# Exploring a minibinder interface with a tail fiber assembly protein

Our target is a tail fiber assembly protein from Enterobacterales.

Target sequence: METYSYSAATNAFYADSMRESYTHWPSDALEVSEDIFATYSGASPEGKVRVASKKGLPAWIDIPAPSPEEYRKQAEMKLSELITQANQEIQPLQYALELNMANDEEIQLYNAWRRYSVLLRRADISTAPNVEWPISPA

Starting minibinder: SPSPMSPEAPDLPARLVFLAQEAPNREKAMEAAREVIQSGVDEGIDLDPERLMRLFEGKLDELEQ

Here is the predicted structure of the unmutated complex.
């Protein structure tokens, strides 16, 4: 019969039969029921994360929503990535236009990516996480 | 720099022991264990996969007795 222990200090489960294989066995590890192990040791329910409760047992909590500052940082990173992508798409199309080698499809893409780049720079990221992102041509 | 979460991954040996009990046969147990261990390595956990695999095989041997 396999038994398992849980440590609130490490927020982790340990197999009692393998105790000698662990580098460090927490002093607060206490044996828990198989039901507790089965419930909390695997994949968490969607939107939840395992934490140690005040009683020293595992529990699920909702993953906290990002703070307004975290949302703003995420929006800034997304904006930077989208601008970089737009520039990468524009450059070869611009060369084709400058060399008078662009076909009609390339001209249309060039104009679409440039319009998209303009709209990106006008996006109001202060509204994160509800930023109205322009639709990418690709 | 690797994720600060679970560099030793203490849950992993416990998950392997549980897996050894539930697998329908040794071949399936070994296959699942390799996947669990590889997932830990992919997450940046500093593991010794060969040592974990040897401990898992020893556990399977024990259960078959």
């Amino acid at each position: 019969m396999e038994t398992y222990s849980y440590s609130a200090a490490t927020n982790a489960f340990y197999a009692d039969s393998m105790r000698e294989s662990y580098t460090h066995w927490p002093s607060d590890a206490l044996e828990v029921s198989e039901d507790i192990f089965a419930t909390y040791s695997g994949a968490s329910p969607e939107g939840k994360v395992r934490v140690a409760s005040k009683k020293g047992l595992p529990a699920w909590i909702d993953i906290p929503a990002p703070s307004p500052e975290e949302y703003r940082k995420q929006a800034e990173m997304k904006l930077s990535e989208l601008i970089t992508q737009a520039n990468q798409e524009i450059q070869p199309l611009q060369y084709a236009l400058e060399l008078n080698m662009a076909n009609d499809e390339e001209i249309q893409l060039y104009n679409a990516w440039r319009r998209y780049s303009v709209l990106l720079r006008r996006a109001d990221i202060s509204t994160a996480p509800n930023v109205e992102w322009p639709i990418s041509p690709a | 720099s690797p994720s600060p979460m679970s560099p030793e991954a203490p849950d992993l040996p416990a998950r392997l022991v549980f897996l050894a009990q539930e697998a329908p046969n040794r071949e399936k147990a070994m296959e699942a264990a390799r996947e669990v261990i590889q997932s830990g390595v992919d997450e940046g956990i500093d593991l010794d996969p060969e040592r974990l695999m040897r401990l898992f095989e020893g556990k399977l041997d024990e259960l078959e007795q």

Every structure and outcome we discuss is a prediction, with no binding measurement behind it.

## The first helix and the target's Tyr22, Glu34 and Phe37

We begin with E22K+L47F. Neither the binder's Glu22, in its first helix, nor its Leu47, in a loop, has a lasting contact with the target. Predicted binding is stronger, and this variant becomes the running best. Lys22 forms a salt bridge with target Glu34, while Phe47 finds no partner. Binder Pro10 also picks up target Tyr22, and binder Asp11 gains a backbone-to-backbone hydrogen bond with target Phe13. The charge pair is a plausible cause, though this variant cannot separate the two mutations.

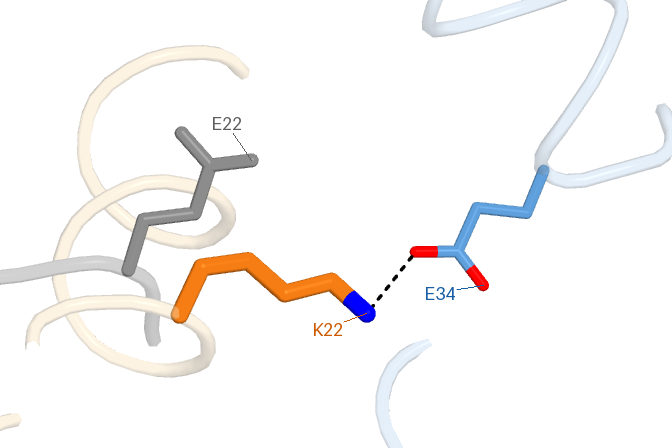
E22K beside target Glu34, with the old side chain gray, the new one orange and target residues blue. Dashes in these pictures mark polar contacts in a single prediction; the description keeps to bonds found in a majority of the models.

Now take P7E+P13Y. Binder Pro7 grazes target Thr23, and Pro13 rests against target Met18 and Tyr22. The modelled interaction gets weaker, so both prolines stay. Glu7 only brushes target Thr10 and Ala12, and Tyr13 keeps Tyr22 but loses Met18. Tyrosine may be too bulky here, but either mutation could be responsible.

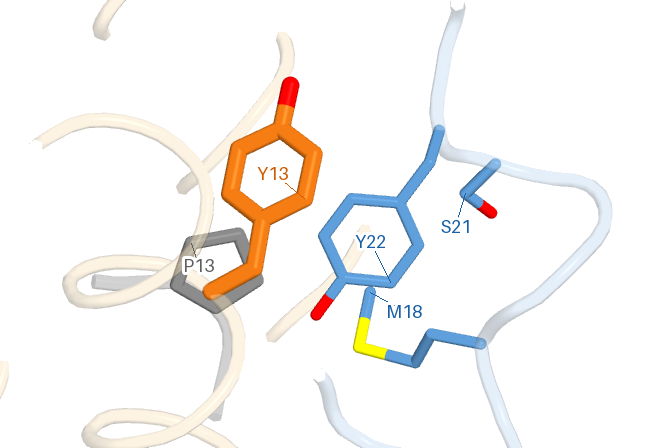
P13Y with target Met18, Ser21 and Tyr22.

What about F18L+Q21M? Binder Phe18 lies against target Tyr4, Glu34 and Phe37, and its backbone hydrogen-bonds to Tyr4. Gln21 bonds to that same tyrosine and touches target Glu2. By the model, this variant is far less likely to bind, and it is dropped. Leu18 retains only Phe37, and Met21 only Glu2. Both positions let go of Tyr4, probably because an aromatic ring and a hydrogen-bonding amide disappear together.

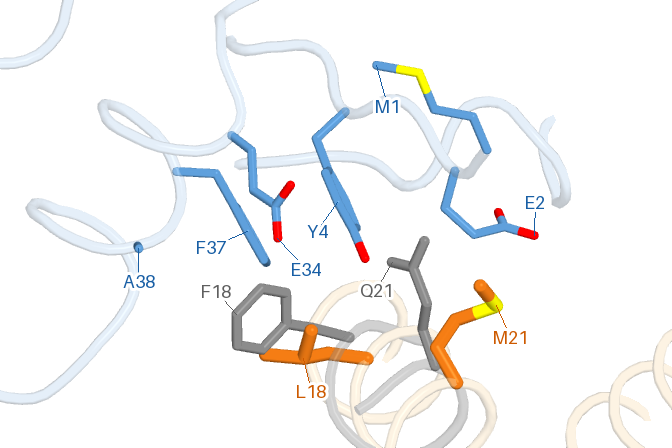
F18L+Q21M with target Glu2, Tyr4, Glu34 and Phe37.

K22E changes the lysine paired with target Glu34 back to glutamate, leaving Phe47 in place. Predicted binding is weaker, so we keep Lys22. Glu22 puts one negative charge near another, and the contacts that binder Pro10 and Asp11 gained earlier vanish. Here position 22 is isolated, and we can infer that complementing the charge of Glu34 helps.

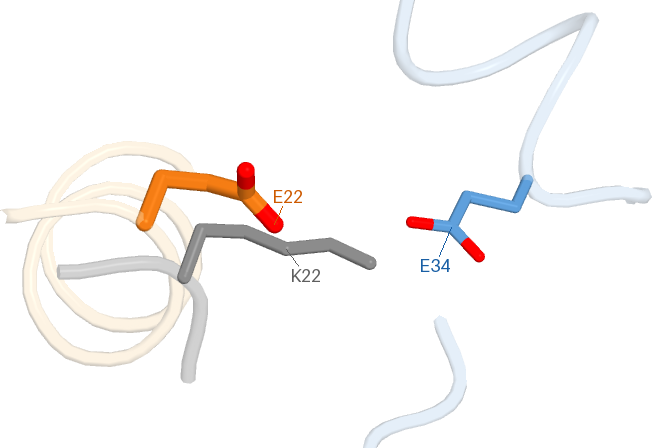
K22E next to target Glu34.

## The target strand around Phe13

Consider D11E. Binder Asp11 hydrogen-bonds to the backbone of target Phe13 through both its side chain and its own backbone, and forms a salt bridge with target Arg50. The modelled interface deteriorates, and aspartate stays. Glu11 keeps the salt bridge and side-chain bond and leans on target Ala12 and Phe13, but the bond between backbones goes. Binder Ala14 also loses target Phe13, and binder Leu55 loses target Met18. One extra methylene seems enough to shift how the binder sits.

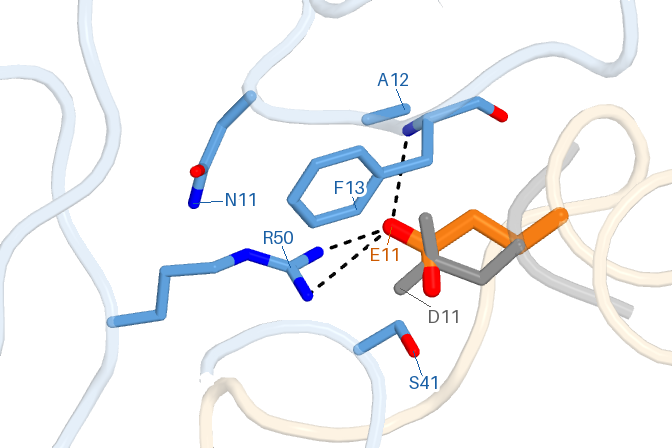
D11E with target Ala12, Phe13 and Arg50.

E8I+D11A changes that same aspartate along with binder Glu8, which has no regular target partner. Predicted binding is much weaker, and neither mutation is kept. The binder can no longer be placed reliably, so we have no new contacts to read. I suspect the missing carboxylate, since alanine's side chain offers neither a salt bridge nor a hydrogen bond, although Ile8 may contribute.

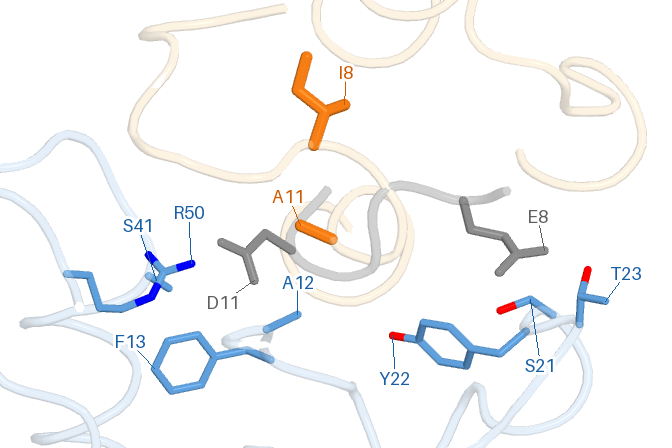
E8I+D11A with target residues including Phe13, Tyr22 and Arg50.

## The edges at the target's Glu2 and Ser21

Next comes P7Y+Q21H. Recall that binder Pro7 skims target Thr23, while Gln21 touches target Glu2 and bonds to Tyr4. This variant is predicted to bind more weakly and is set aside. Tyr7 settles on nothing, and His21 hydrogen-bonds to Glu2 instead of Tyr4. Binder Val17 also loses Tyr4, although binder Met5 gains target Met18. The new rings may nudge the helix, but we cannot say which matters.

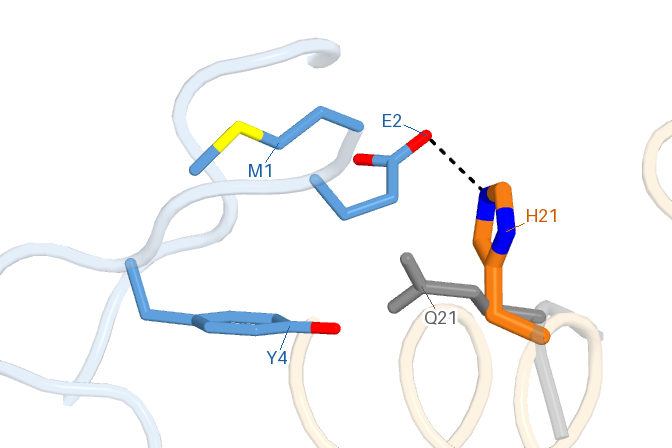
Q21H with target Met1, Glu2 and Tyr4.

Over in the binder's third helix, R51E reverses the charge of an arginine that only just reaches target Ser21. Predicted binding is essentially unchanged, and the running best stands. Glu51 has no persistent contact, while target Met18 gains binder Met5 and loses binder Pro13. Such a peripheral position apparently tolerates either charge.

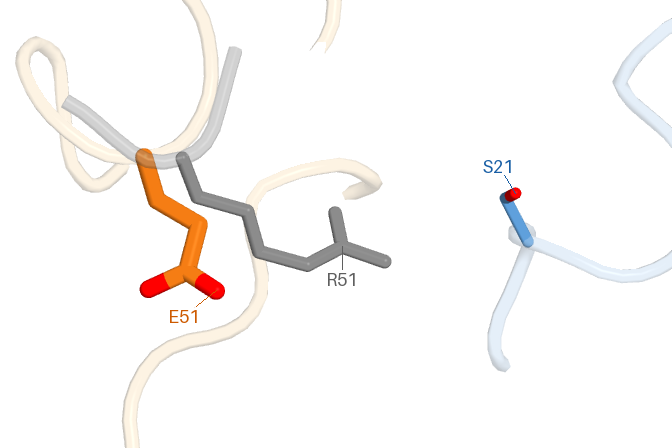
R51E near target Ser21.

## The patch at the target's Thr10 and Ala12

Back in the first helix, P10L replaces a proline lying against target Ala12, Tyr14 and Tyr22. The modelled interaction gets much stronger, giving us a new running best. Leu10 covers target Thr10 and Ala12, and binder Pro7 now meets target Asn11. A longer hydrophobic side chain, perhaps helped by a less constrained backbone, may seat this end of the helix better. Notice that binder Asp11 loses its backbone-to-backbone bond and Pro13 loses target Met18, so neither contact appears essential.

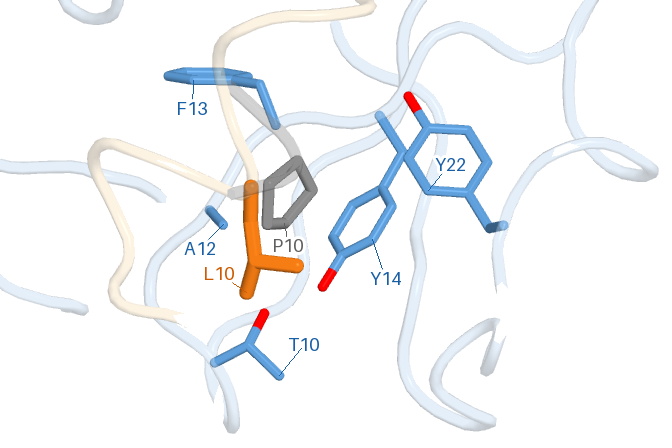
P10L with target Thr10, Ala12, Tyr14 and Tyr22.

L10I+L55M alters that leucine on Thr10 and Ala12, plus binder Leu55, which contacts target Met18 and Ser21. By the model, binding is about as likely as before, and both leucines remain. Ile10 adds target Tyr14, while Met55 holds only Met18. Both sites seem to accept similar hydrophobic residues, unless opposing effects cancel.

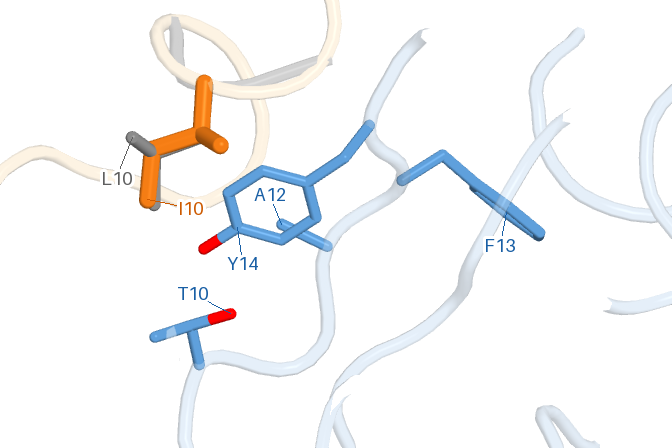
L10I with target Thr10, Ala12, Phe13 and Tyr14.

## The surface around the target's Tyr4 and Phe37

Turn to Q21N+F56M. Binder Gln21 still touches target Glu2 and bonds to Tyr4, whereas Phe56, in the third helix, makes no sustained target contact. The variant is predicted to bind more tightly, and both mutations join the running best. Yet Asn21 keeps only the Glu2 contact, and Met56 adds none. The contacts do not explain this gain, though they suggest that the bond from position 21 to Tyr4 is dispensable.

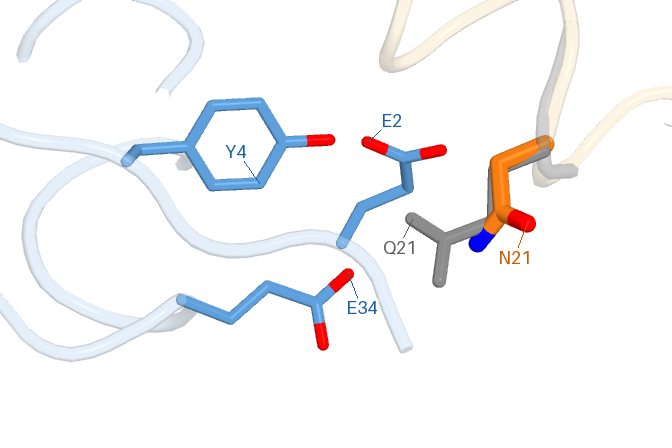
Q21N with target Glu2, Tyr4 and Glu34.

In F18L+R51N, we replace the ring resting on target Tyr4, Glu34 and Phe37, and an arginine now hydrogen-bonded to the backbone of target Ser21. The modelled interaction gets weaker, so neither is carried forward. Leu18 touches Tyr4 and Phe37 and makes a backbone hydrogen bond to Tyr4, but misses Glu34. Asn51 loses Ser21, and binder Ala14 loses target Phe13, although Asn21 gains a bond to target Glu2. Both Leu18 variants fall behind, which suggests that the broad ring fits better, but neither isolates it.

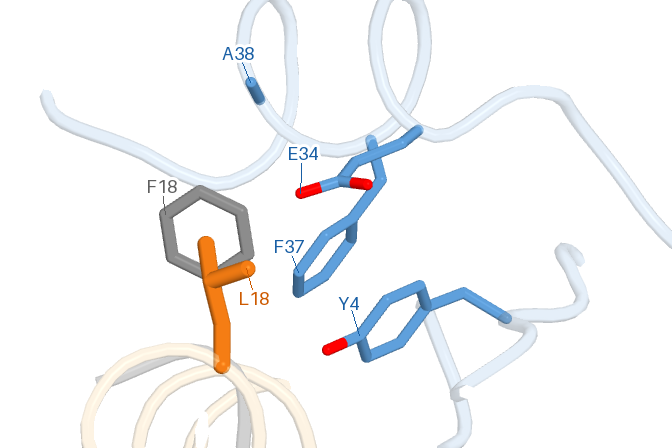
F18L with target Tyr4, Glu34, Phe37 and Ala38.

Now A14V. Binder Ala14 sits among target Tyr4, Phe13, Tyr14, Ala15 and Phe37. The modelled interface deteriorates sharply, and alanine stays. No dependable bound arrangement emerges with valine. The likely reason is space: a methyl group fits this largely aromatic hollow, while a branched side chain would push the helix away.

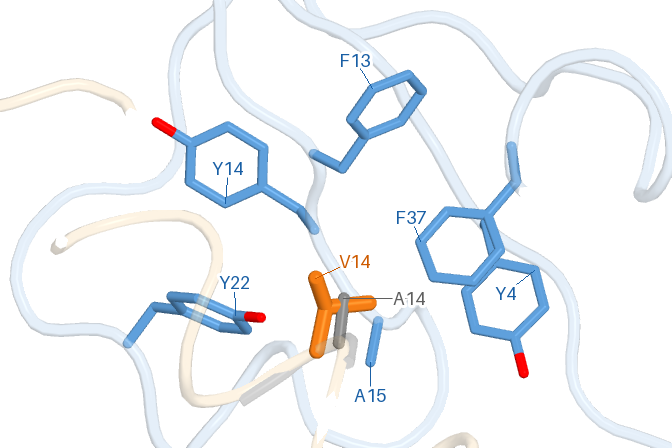
A14V among target Tyr4, Phe13, Tyr14, Ala15 and Phe37.

A14E+F18Q changes the same enclosed alanine together with the ring one turn along, on target Tyr4, Glu34 and Phe37. This variant is far less likely to bind, by the model, and is discarded. Again the binder's placement is uncertain. Glutamate would plausibly crowd the hollow and bury a charge, while glutamine would give up aromatic packing. We cannot apportion the damage.

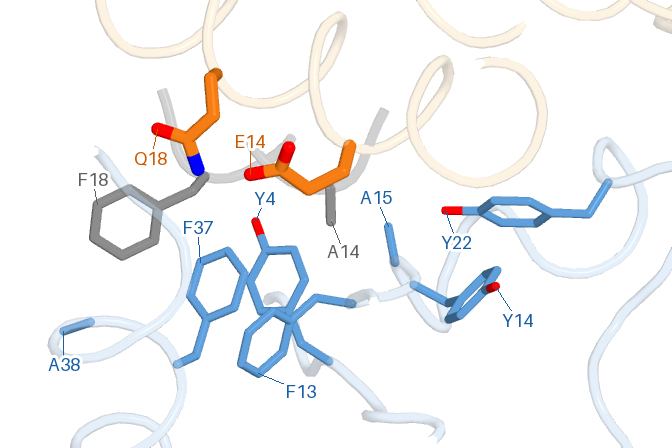
A14E+F18Q with target residues including Tyr4, Phe13, Tyr14 and Phe37.

## The flanks at the target's Arg50, Glu34 and Ser41

What happens with P7R+K22R? Binder Pro7 rests on target Asn11, and Lys22 pairs with target Glu34. Predicted binding is weaker, leaving the running best as it is. Arg7 keeps Asn11 but brings positive charge close to target Arg50, and Arg22 hardly reaches Glu34. Repulsion, the lost salt bridge or both may outweigh a regained contact between binder Val17 and target Tyr4. Keeping a charge does not guarantee keeping its geometry.

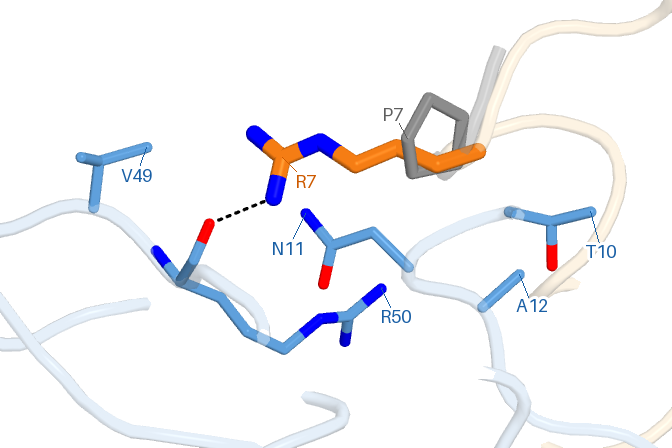
P7R with target Thr10, Asn11, Ala12 and Arg50.

R15Y+K22E replaces binder Arg15, which lies against target Ser41, and the lysine paired with target Glu34. The variant is predicted to bind much more weakly and is not kept. Tyr15 merely brushes target Ser41 and Gly42, Glu22 has no stable partner, and binder Phe18 loses target Tyr4 and Glu34. K22E is unfavorable alone in an earlier background, and the larger drop here hints that Tyr15 adds a cost.

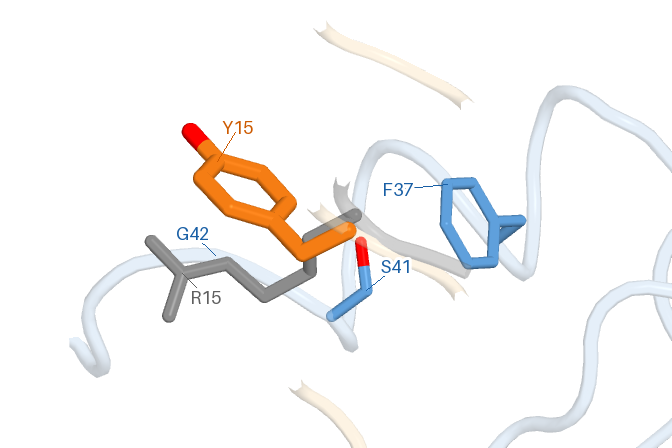
R15Y with target Phe37, Ser41 and Gly42.

## The interface as a whole

The best design overall carries P10L+Q21N+E22K+L47F+F56M. Its predicted binding is far stronger than the starting design's, and its interface is modelled with confidence.

Final sequence: SPSPMSPEALDLPARLVFLANKAPNREKAMEAAREVIQSGVDEGIDFDPERLMRLMEGKLDELEQ

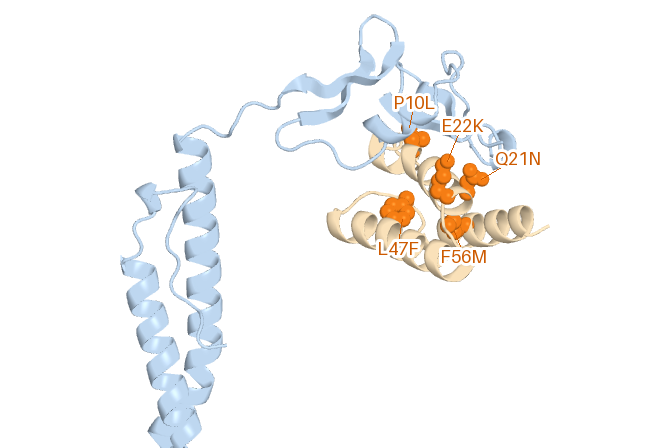
The whole final complex, with the target pale blue, the binder pale orange and side chains that differ from the start as orange spheres.

So what does this target want? The predictions favor a binder whose first helix carries most of the interface. That helix offers leucine, or perhaps isoleucine, at position 10 for target Thr10 and Ala12, and aspartate at 11 for the target's Phe13 backbone and Arg50. It has a small alanine at 14 for the aromatic hollow, probably phenylalanine at 18 for target Tyr4 and Phe37, and lysine at 22 for target Glu34. Asparagine at 21 is favored alongside Met56, with the credit unresolved. In the third helix, a hydrophobic residue at 55 covers target Met18, and position 51 looks tolerant.

The predictions argue against added bulk at binder position 14, lengthening or removing the acid at 11, and negative charge at 22. Less certainly, because those mutations come in pairs, they also discourage replacing binder Pro7, Pro13, Arg15 or Phe18, and placing positive charge beside target Arg50.